Designing a minibinder against a Natronomonas RNA 2',3'-cyclic phosphodiesterase

The binder covered a patch of β-strands and adjoining loops on RNA 2',3'-cyclic phosphodiesterase from Natronomonas. This surface mixes positively charged arginines with aromatic and other nonpolar side chains, offering both salt bridges and hydrophobic contacts.

Target sequence, possibly one domain of the protein: MRLFVSVDLGGLGKEIDRLQAPLAELSGLRLTDSADAHVTMKFLGDGDHDLDALSDAIDAAIDEADVGAFEATFDRVGAFPSTAYIRVVWLGVGRGAEPLTALHRRLEAETTALGYDAESHEFTPHVTLARMEHAAAKADVQAFLREDPPEVGPVHIDELRLKESTLTGDGPTYRTVARFGL

Starting design, a helical minibinder of 72 residues: QKRFDPSLLPEERQAAIFAFYRELARERGSPLSLAEFLAYLGPDDARFVLEDMRRFDPTPAELVAAMESFGQ

The predicted pose of the binder on its target:
Amino acid sequence: MRLFVSVDLGGLGKEIDRLQAPLAELSGLRLTDSADAHVTMKFLGDGDHDLDALSDAIDAAIDEADVGAFEATFDRVGAFPSTAYIRVVWLGVGRGAEPLTALHRRLEAETTALGYDAESHEFTPHVTLARMEHAAAKADVQAFLREDPPEVGPVHIDELRLKESTLTGDGPTYRTVARFGL
Amino acid sequence: QKRFDPSLLPEERQAAIFAFYRELARERGSPLSLAEFLAYLGPDDARFVLEDMRRFDPTPAELVAAMESFGQ
């Protein structure tokens, strides 16, 4: 199973569609399905997982972060790993980044205690808008990245999910394994 | 067994490549050039990394800077 911890944002589908529209005609971009919009809080990878131990770790991380339910907005676009080297085009969190980061830090601590890999990069809370398959439209993507989008949200965040992703020729598909209240 | 999984998402392939680069640079105590990194990998893994990089058209300097800054 390929597992990750997620904040799901399915209520933002229309707003995400509007942001994705300029990217839809660009060669070599695969848009994410806006109905599946989410923030990845921790990637757990493919393998055999002890789901009871993971559930306990996620519960402990929520308790220790002590953030409760909160509001989030999304107010910028970016690329990973950089605007000169684009693999992913993303929508960045404005308000709500602090509680998301607190949750991520506790998830990191609890999951590394179970033996999961530590992430080697700074946490940037984001929603993936598109994945680049090749760079034919790189200059057009860079033009998209230079303009600030309209603010998206607010959205009410009151749970984490443990999700399975399945990689297909048409991109990833997702299944909710468990839910955790904030 | 191959060190890298070609079936992963573009950002996941990049993360795997950069994590390995950072591990080698840490063990050495200094950054590696792209040529040094590719030489360490051996021919099959080096071919994979070069083909994967070419898809995204980075300059060599941008690639090295991205690999060195990954996990900052």

All structures and binding effects were computed with a model, and none was measured. Each round mutated the current lead, meaning the best design so far, and was compared with it.

Round 1. Mutating binder Glu11 to Ala and Pro58 to Phe was predicted to diminish binding greatly. Glu11, in helix 1, had lain against target Val88 and formed a salt bridge with Arg131, while Pro58, in a loop, had rested on target Tyr85. The model could not place the variant reliably. Alanine cannot form that salt bridge, and phenylalanine replaces a compact, rigid residue with a bulky one, so either mutation could have been responsible. The starting design remained the current lead.

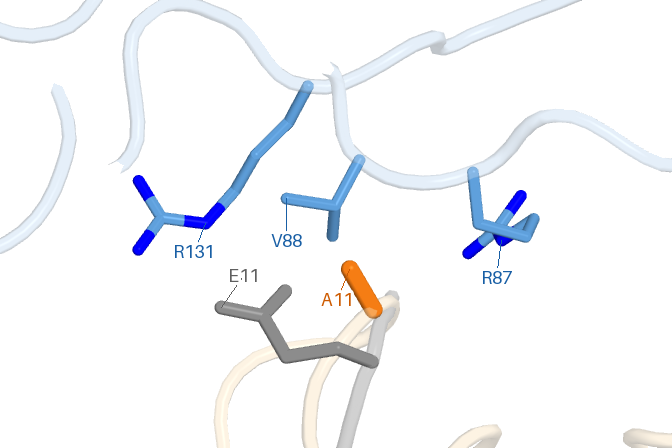
Binder Glu11 to Ala near target Arg87, Val88 and Arg131, with the old side chain in gray, the new one in orange and target residues in blue. Each close-up shows one of several predicted models, with close polar atoms joined by dashes; the text counts only contacts that most of the models share.

Round 2. With binder Asp52 changed to Glu, computed binding went down. Asp52, in helix 3, had formed a salt bridge with target Arg87. Glu52 made no lasting contact with the target, and the binder adopted a different pose. Both residues carry the same charge, so the extra methylene group may have been a poor geometric fit. The mutation was dropped.

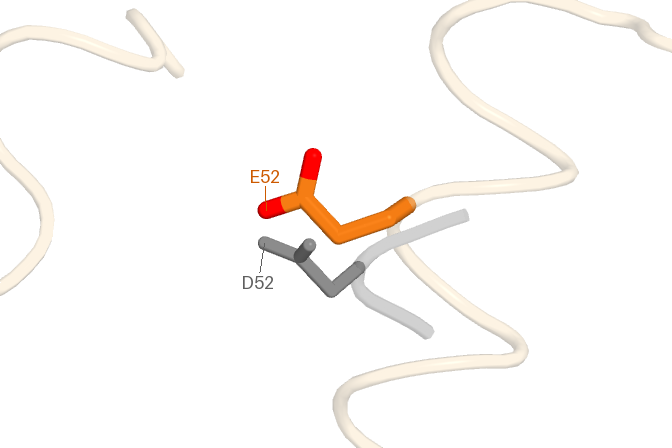
Binder Asp52 to Glu, with the old binder laid onto the new pose and no target residue near enough to draw.

Round 3. Changing binder Gln14 to Leu, in helix 1, raised predicted affinity. Glutamine had touched target Pro81 and Arg87; leucine kept both and added Tyr85. A nonpolar side chain probably suits this spot because it can lie against the proline and tyrosine rings without burying a polar amide. Elsewhere, binder Glu11 and Ala15 reached target Phe80 and binder Leu8 reached Phe43, while Leu9 and Pro10 let go of target Arg131 and Pro10 lost its backbone hydrogen bond to Arg87. This variant became the current lead.

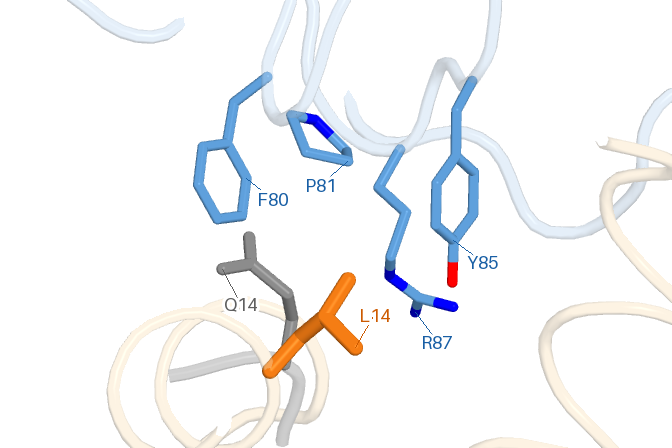
Binder Gln14 to Leu among target Phe80, Pro81, Tyr85 and Arg87.

Round 4. The pair Glu11 to Leu and Asp52 to Ala made the binder far inferior by the score. In the current lead, Glu11 contacted target Phe80 and Val88 and paired with Arg131, while Asp52 hydrogen-bonded to target Tyr85 and paired with Arg87. No dependable pose emerged for the variant. Removing the acidic partners of both arginines plausibly explains the loss, though the share of each mutation is unknown. Neither was kept.

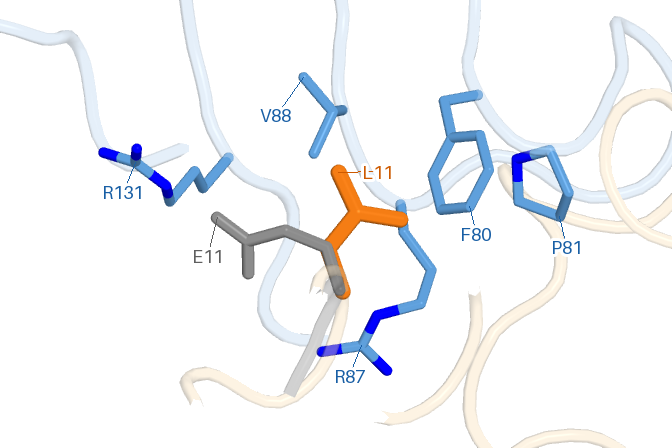
Binder Glu11 to Leu, laid onto the earlier design's pose, with target Phe80, Pro81, Arg87, Val88 and Arg131.

Round 5. Binder Leu63 to Tyr, in helix 4, was predicted to diminish binding. Both side chains lay against target Tyr85, so the aromatic ring found no new partner. Binder Glu12 gained contact with target Phe43 and binder Ala66 with Pro81, but Leu14 lost touch with target Arg87. The larger side chain may have nudged the helices out of their preferred arrangement. Leu63 stayed.

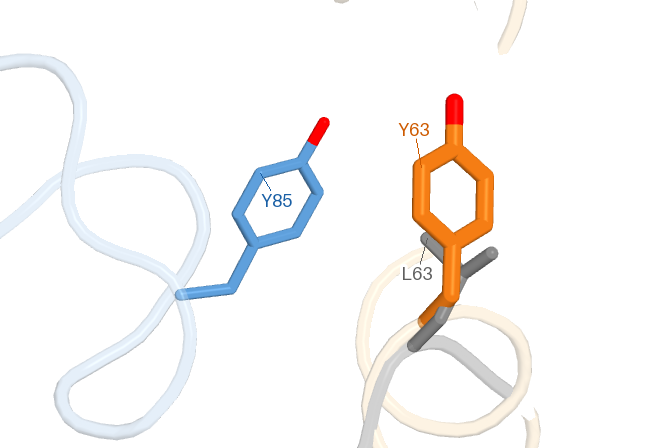
Binder Leu63 to Tyr beside target Tyr85.

Round 6. When binder Glu11 to Phe was combined with Arg55 to Asn, predicted affinity fell sharply. Phe11 still touched target Phe80 and Val88 and added Arg87, but the salt bridge to Arg131 was gone. Asn55, in helix 3, preserved the hydrogen bond to target Ala135, which joins two backbones and needs no particular side chain. Among other shifts, binder Leu14 parted from target Pro81 and binder Ala15 from Phe80. The missing salt bridge is a likely cause, although the second mutation cannot be excluded. Both were discarded.

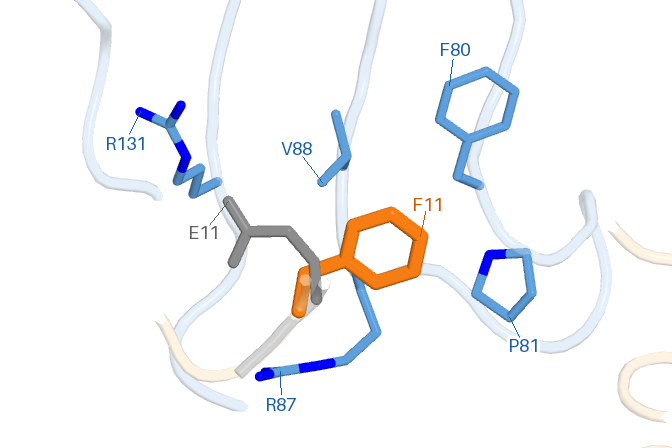
Binder Glu11 to Phe with target Phe80, Pro81, Arg87, Val88 and Arg131.

Round 7. Binder Asp52 to Glu, now in a design carrying Leu14, was inferior by the score. This time glutamate retained the salt bridge with target Arg87 and the hydrogen bond to Tyr85. Despite some new contacts elsewhere, binder Glu11 lost target Phe80 and Val88, and binder Leu8 lost Phe43. Together with round 2, this suggests that the longer acid is hard to accommodate without disturbing the rest of the interface. Asp52 was retained.

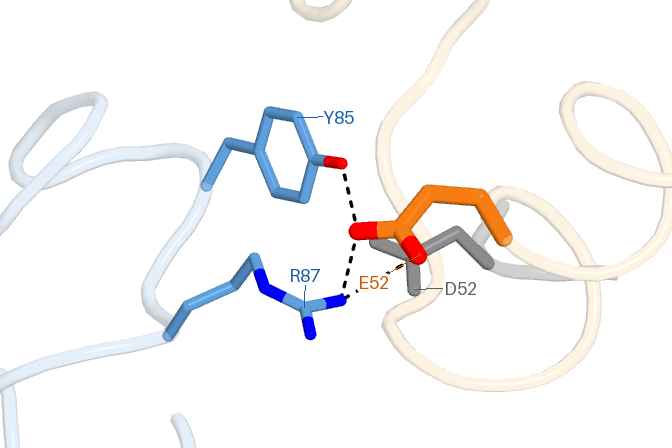
Binder Asp52 to Glu next to target Tyr85 and Arg87.

Round 8. Mutating binder Asp57 to Glu left computed binding essentially unchanged. In the loop after helix 3, Asp57 had made a hydrogen bond through its backbone to target Lys138. Glu57 lacked this bond and leaned on target Ala135 instead. The exchange seemed to be an even one, and the current lead stood.

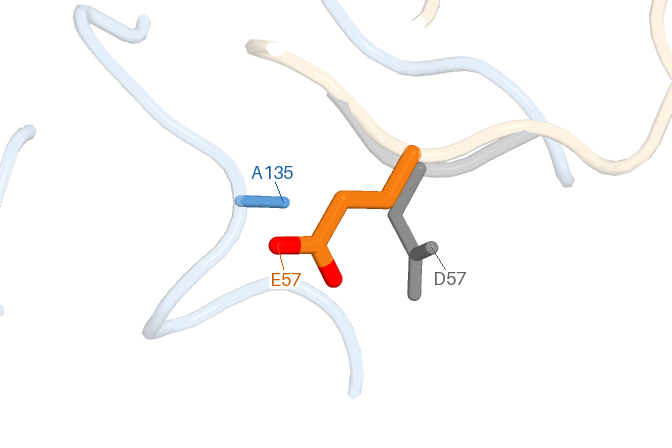
Binder Asp57 to Glu near target Ala135.

Round 9. Together, binder Leu63 to Val and Glu68 to Ala were predicted to boost binding. Both sit in helix 4. Valine maintained the contact with target Tyr85, and position 68 had no persistent target contact before or after. The contacts therefore do not explain the gain, and neither mutation can be credited alone. Both were carried forward in the current lead.

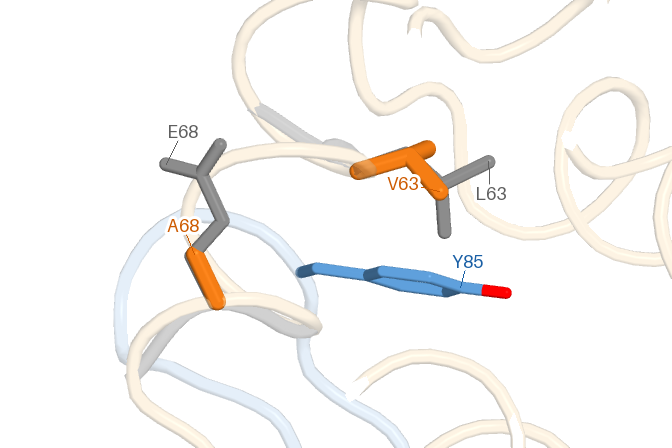
Binder Leu63 to Val and Glu68 to Ala, shown with target Tyr85.

Round 10. Binder Leu8 to Val with Asp57 to Glu sent computed binding up. In the loop before helix 1, Leu8 had rested on target Phe43, whereas Val8 only grazed Leu167. Its neighbors gained contacts: binder Ser7 formed a backbone hydrogen bond to target Arg2 and touched Asp46, and binder Leu9 met target Pro172. Glu57 touched target Ala135 while keeping the bond to Lys138, although binder Arg55 lost a hydrogen bond to the backbone of target Glu133. Since Glu57 alone had been neutral in round 8, the smaller valine may have helped by letting its loop settle against the target. The double mutant became the current lead.

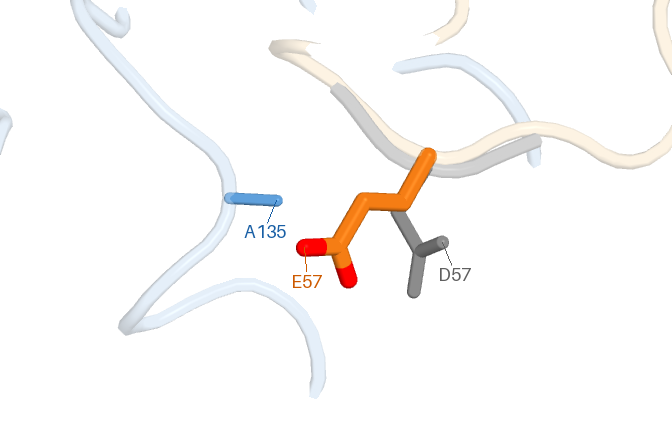
Binder Asp57 to Glu alongside target Ala135.

Round 11. Predicted affinity fell steeply with binder Ala66 to Tyr, in helix 4. Alanine had only brushed target Pro81, Ser82 and Tyr85, and tyrosine made fuller contact with the first two. Binder Arg55 regained its bond to target Glu133, but Ser7 lost target Arg2 and Asp46, and Glu11 lost Phe80. The ring may have acted as a wedge, improving local contact while displacing distant parts of the binder. Ala66 was kept.

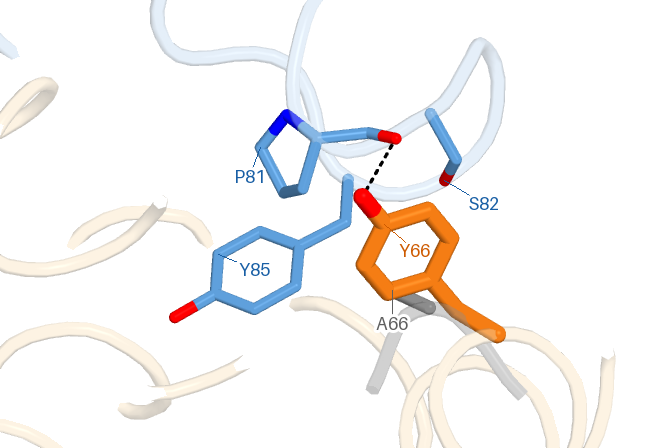
Binder Ala66 to Tyr against target Pro81, Ser82 and Tyr85.

Round 12. Binder Leu14 to Val came out about level by the score. Valine held on to target Pro81 and traded Tyr85 and Arg87 for Phe80. Binder Glu11 drew closer against target Arg131, while Asp52 lost some contact with Arg87. This nonpolar patch apparently accepts more than one aliphatic shape. The current lead kept Leu14.

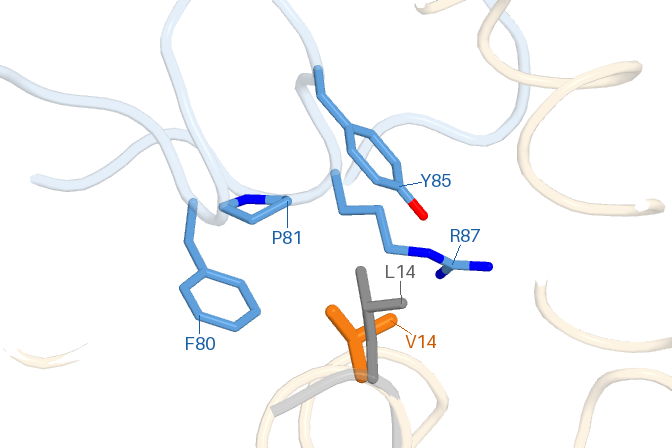
Binder Leu14 to Val among target Phe80, Pro81, Tyr85 and Arg87.

Round 13. After binder Ala15 to Arg and Phe56 to Pro, computed binding went far down. Ala15, in helix 1, had sat against target Phe80, and Phe56, in helix 3, had spanned target Tyr85, Arg87, Met132, Glu133 and His134. The variant's position on the target was uncertain. Arginine puts a long, charged chain at a small nonpolar contact, while proline removes a broad aromatic surface and can distort a helix. Either might account for the result, and neither was adopted.

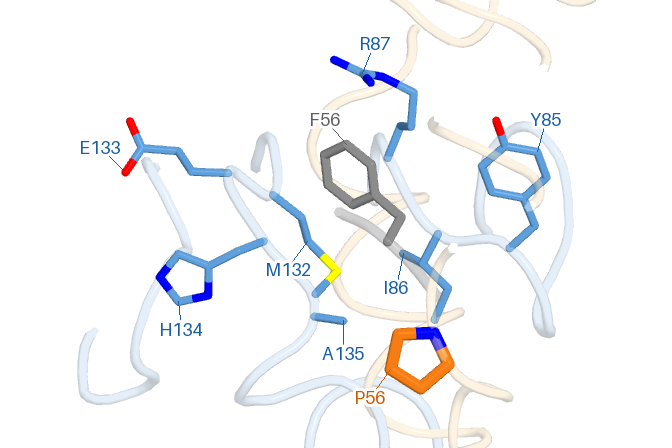
Binder Phe56 to Pro, laid onto the earlier design's pose, with target Tyr85, Ile86, Arg87 and Met132 through Ala135.

Round 14. Reverting binder Glu57 to Asp made no appreciable difference to predicted affinity. The contact with target Ala135 disappeared, and the backbone hydrogen bond to Lys138 remained. Either acid thus seems adequate here, which supports Val8 as the main source of the gain in round 10. The current lead continued with Glu57.

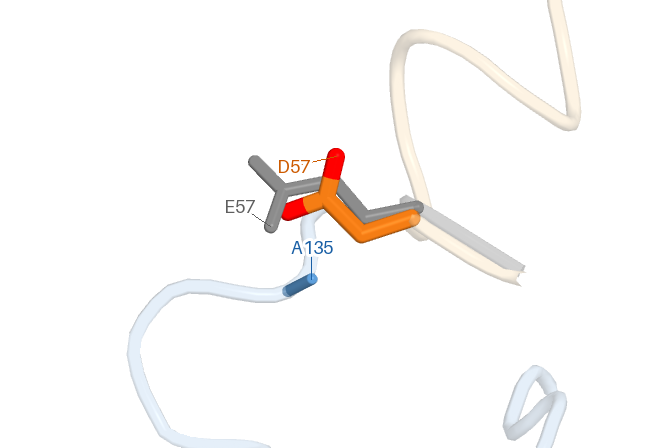
Binder Glu57 to Asp near target Ala135.

Round 15. Binder Leu14 to Asn plus Arg22 to Ser, both in helix 1, was far inferior by the score. Asn14 touched only target Arg87, giving up Pro81 and Tyr85, and position 22 had no stable target contact with either residue. Binder Ser7 also lost target Arg2 and Asp46, and Glu11 lost Phe80. A poor fit for a polar amide would agree with the results for glutamine, leucine and valine at position 14, but Ser22 could also have weakened the helix. Both mutations were dropped.

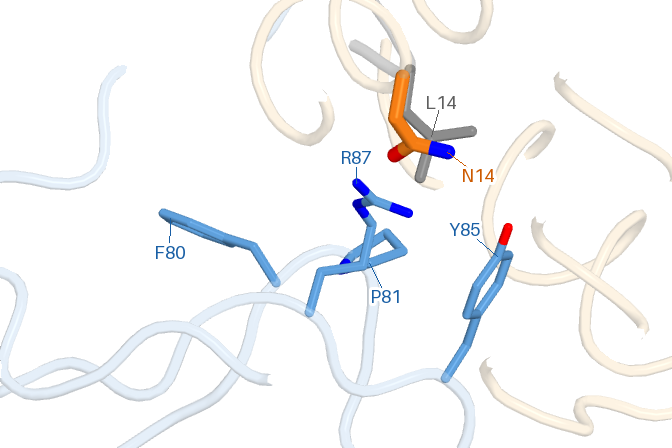
Binder Leu14 to Asn with target Phe80, Pro81, Tyr85 and Arg87.

The best design overall was the one from round 10, carrying Leu8 to Val, Gln14 to Leu, Asp57 to Glu, Leu63 to Val and Glu68 to Ala. Its predicted binding was far stronger than that of the starting design, and its interface was modelled with confidence.

Final design: QKRFDPSVLPEERLAAIFAFYRELARERGSPLSLAEFLAYLGPDDARFVLEDMRRFEPTPAEVVAAMASFGQ

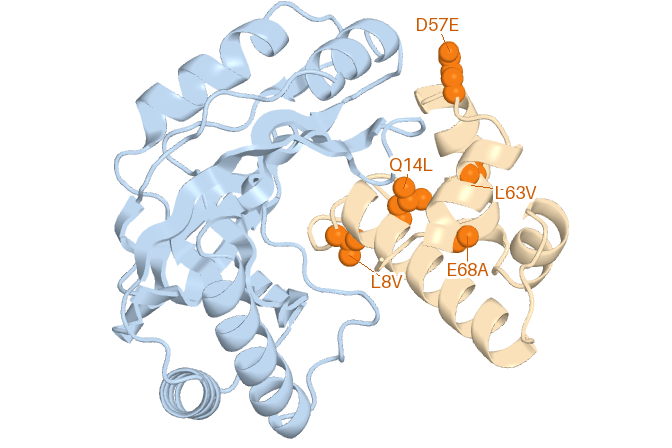
The whole final complex, with the target in pale blue, the binder in pale orange and side chains that differ from the start as orange spheres.

For this target, the predictions favor a nonpolar center with acidic partners for the surrounding arginines. Target Phe80, Pro81 and Tyr85 were covered by binder Leu14, Ala15, Phe18, Pro58, Val63 and Phe70, while Phe56 reached from Tyr85 to His134. Position 14 did best with leucine or valine. Binder Glu11, Glu12 and Asp52 paired with target Arg131, Arg2 and Arg87, respectively, and aspartate was preferred to glutamate at 52. At the edges, valine was favored at binder position 8, and either acid served at 57.

The predictions argue against tyrosine at binder positions 63 and 66 and against polar amides at 14. Replacing Glu11, Ala15, Phe56 or Pro58 also looked risky, although each was only ever changed alongside another residue.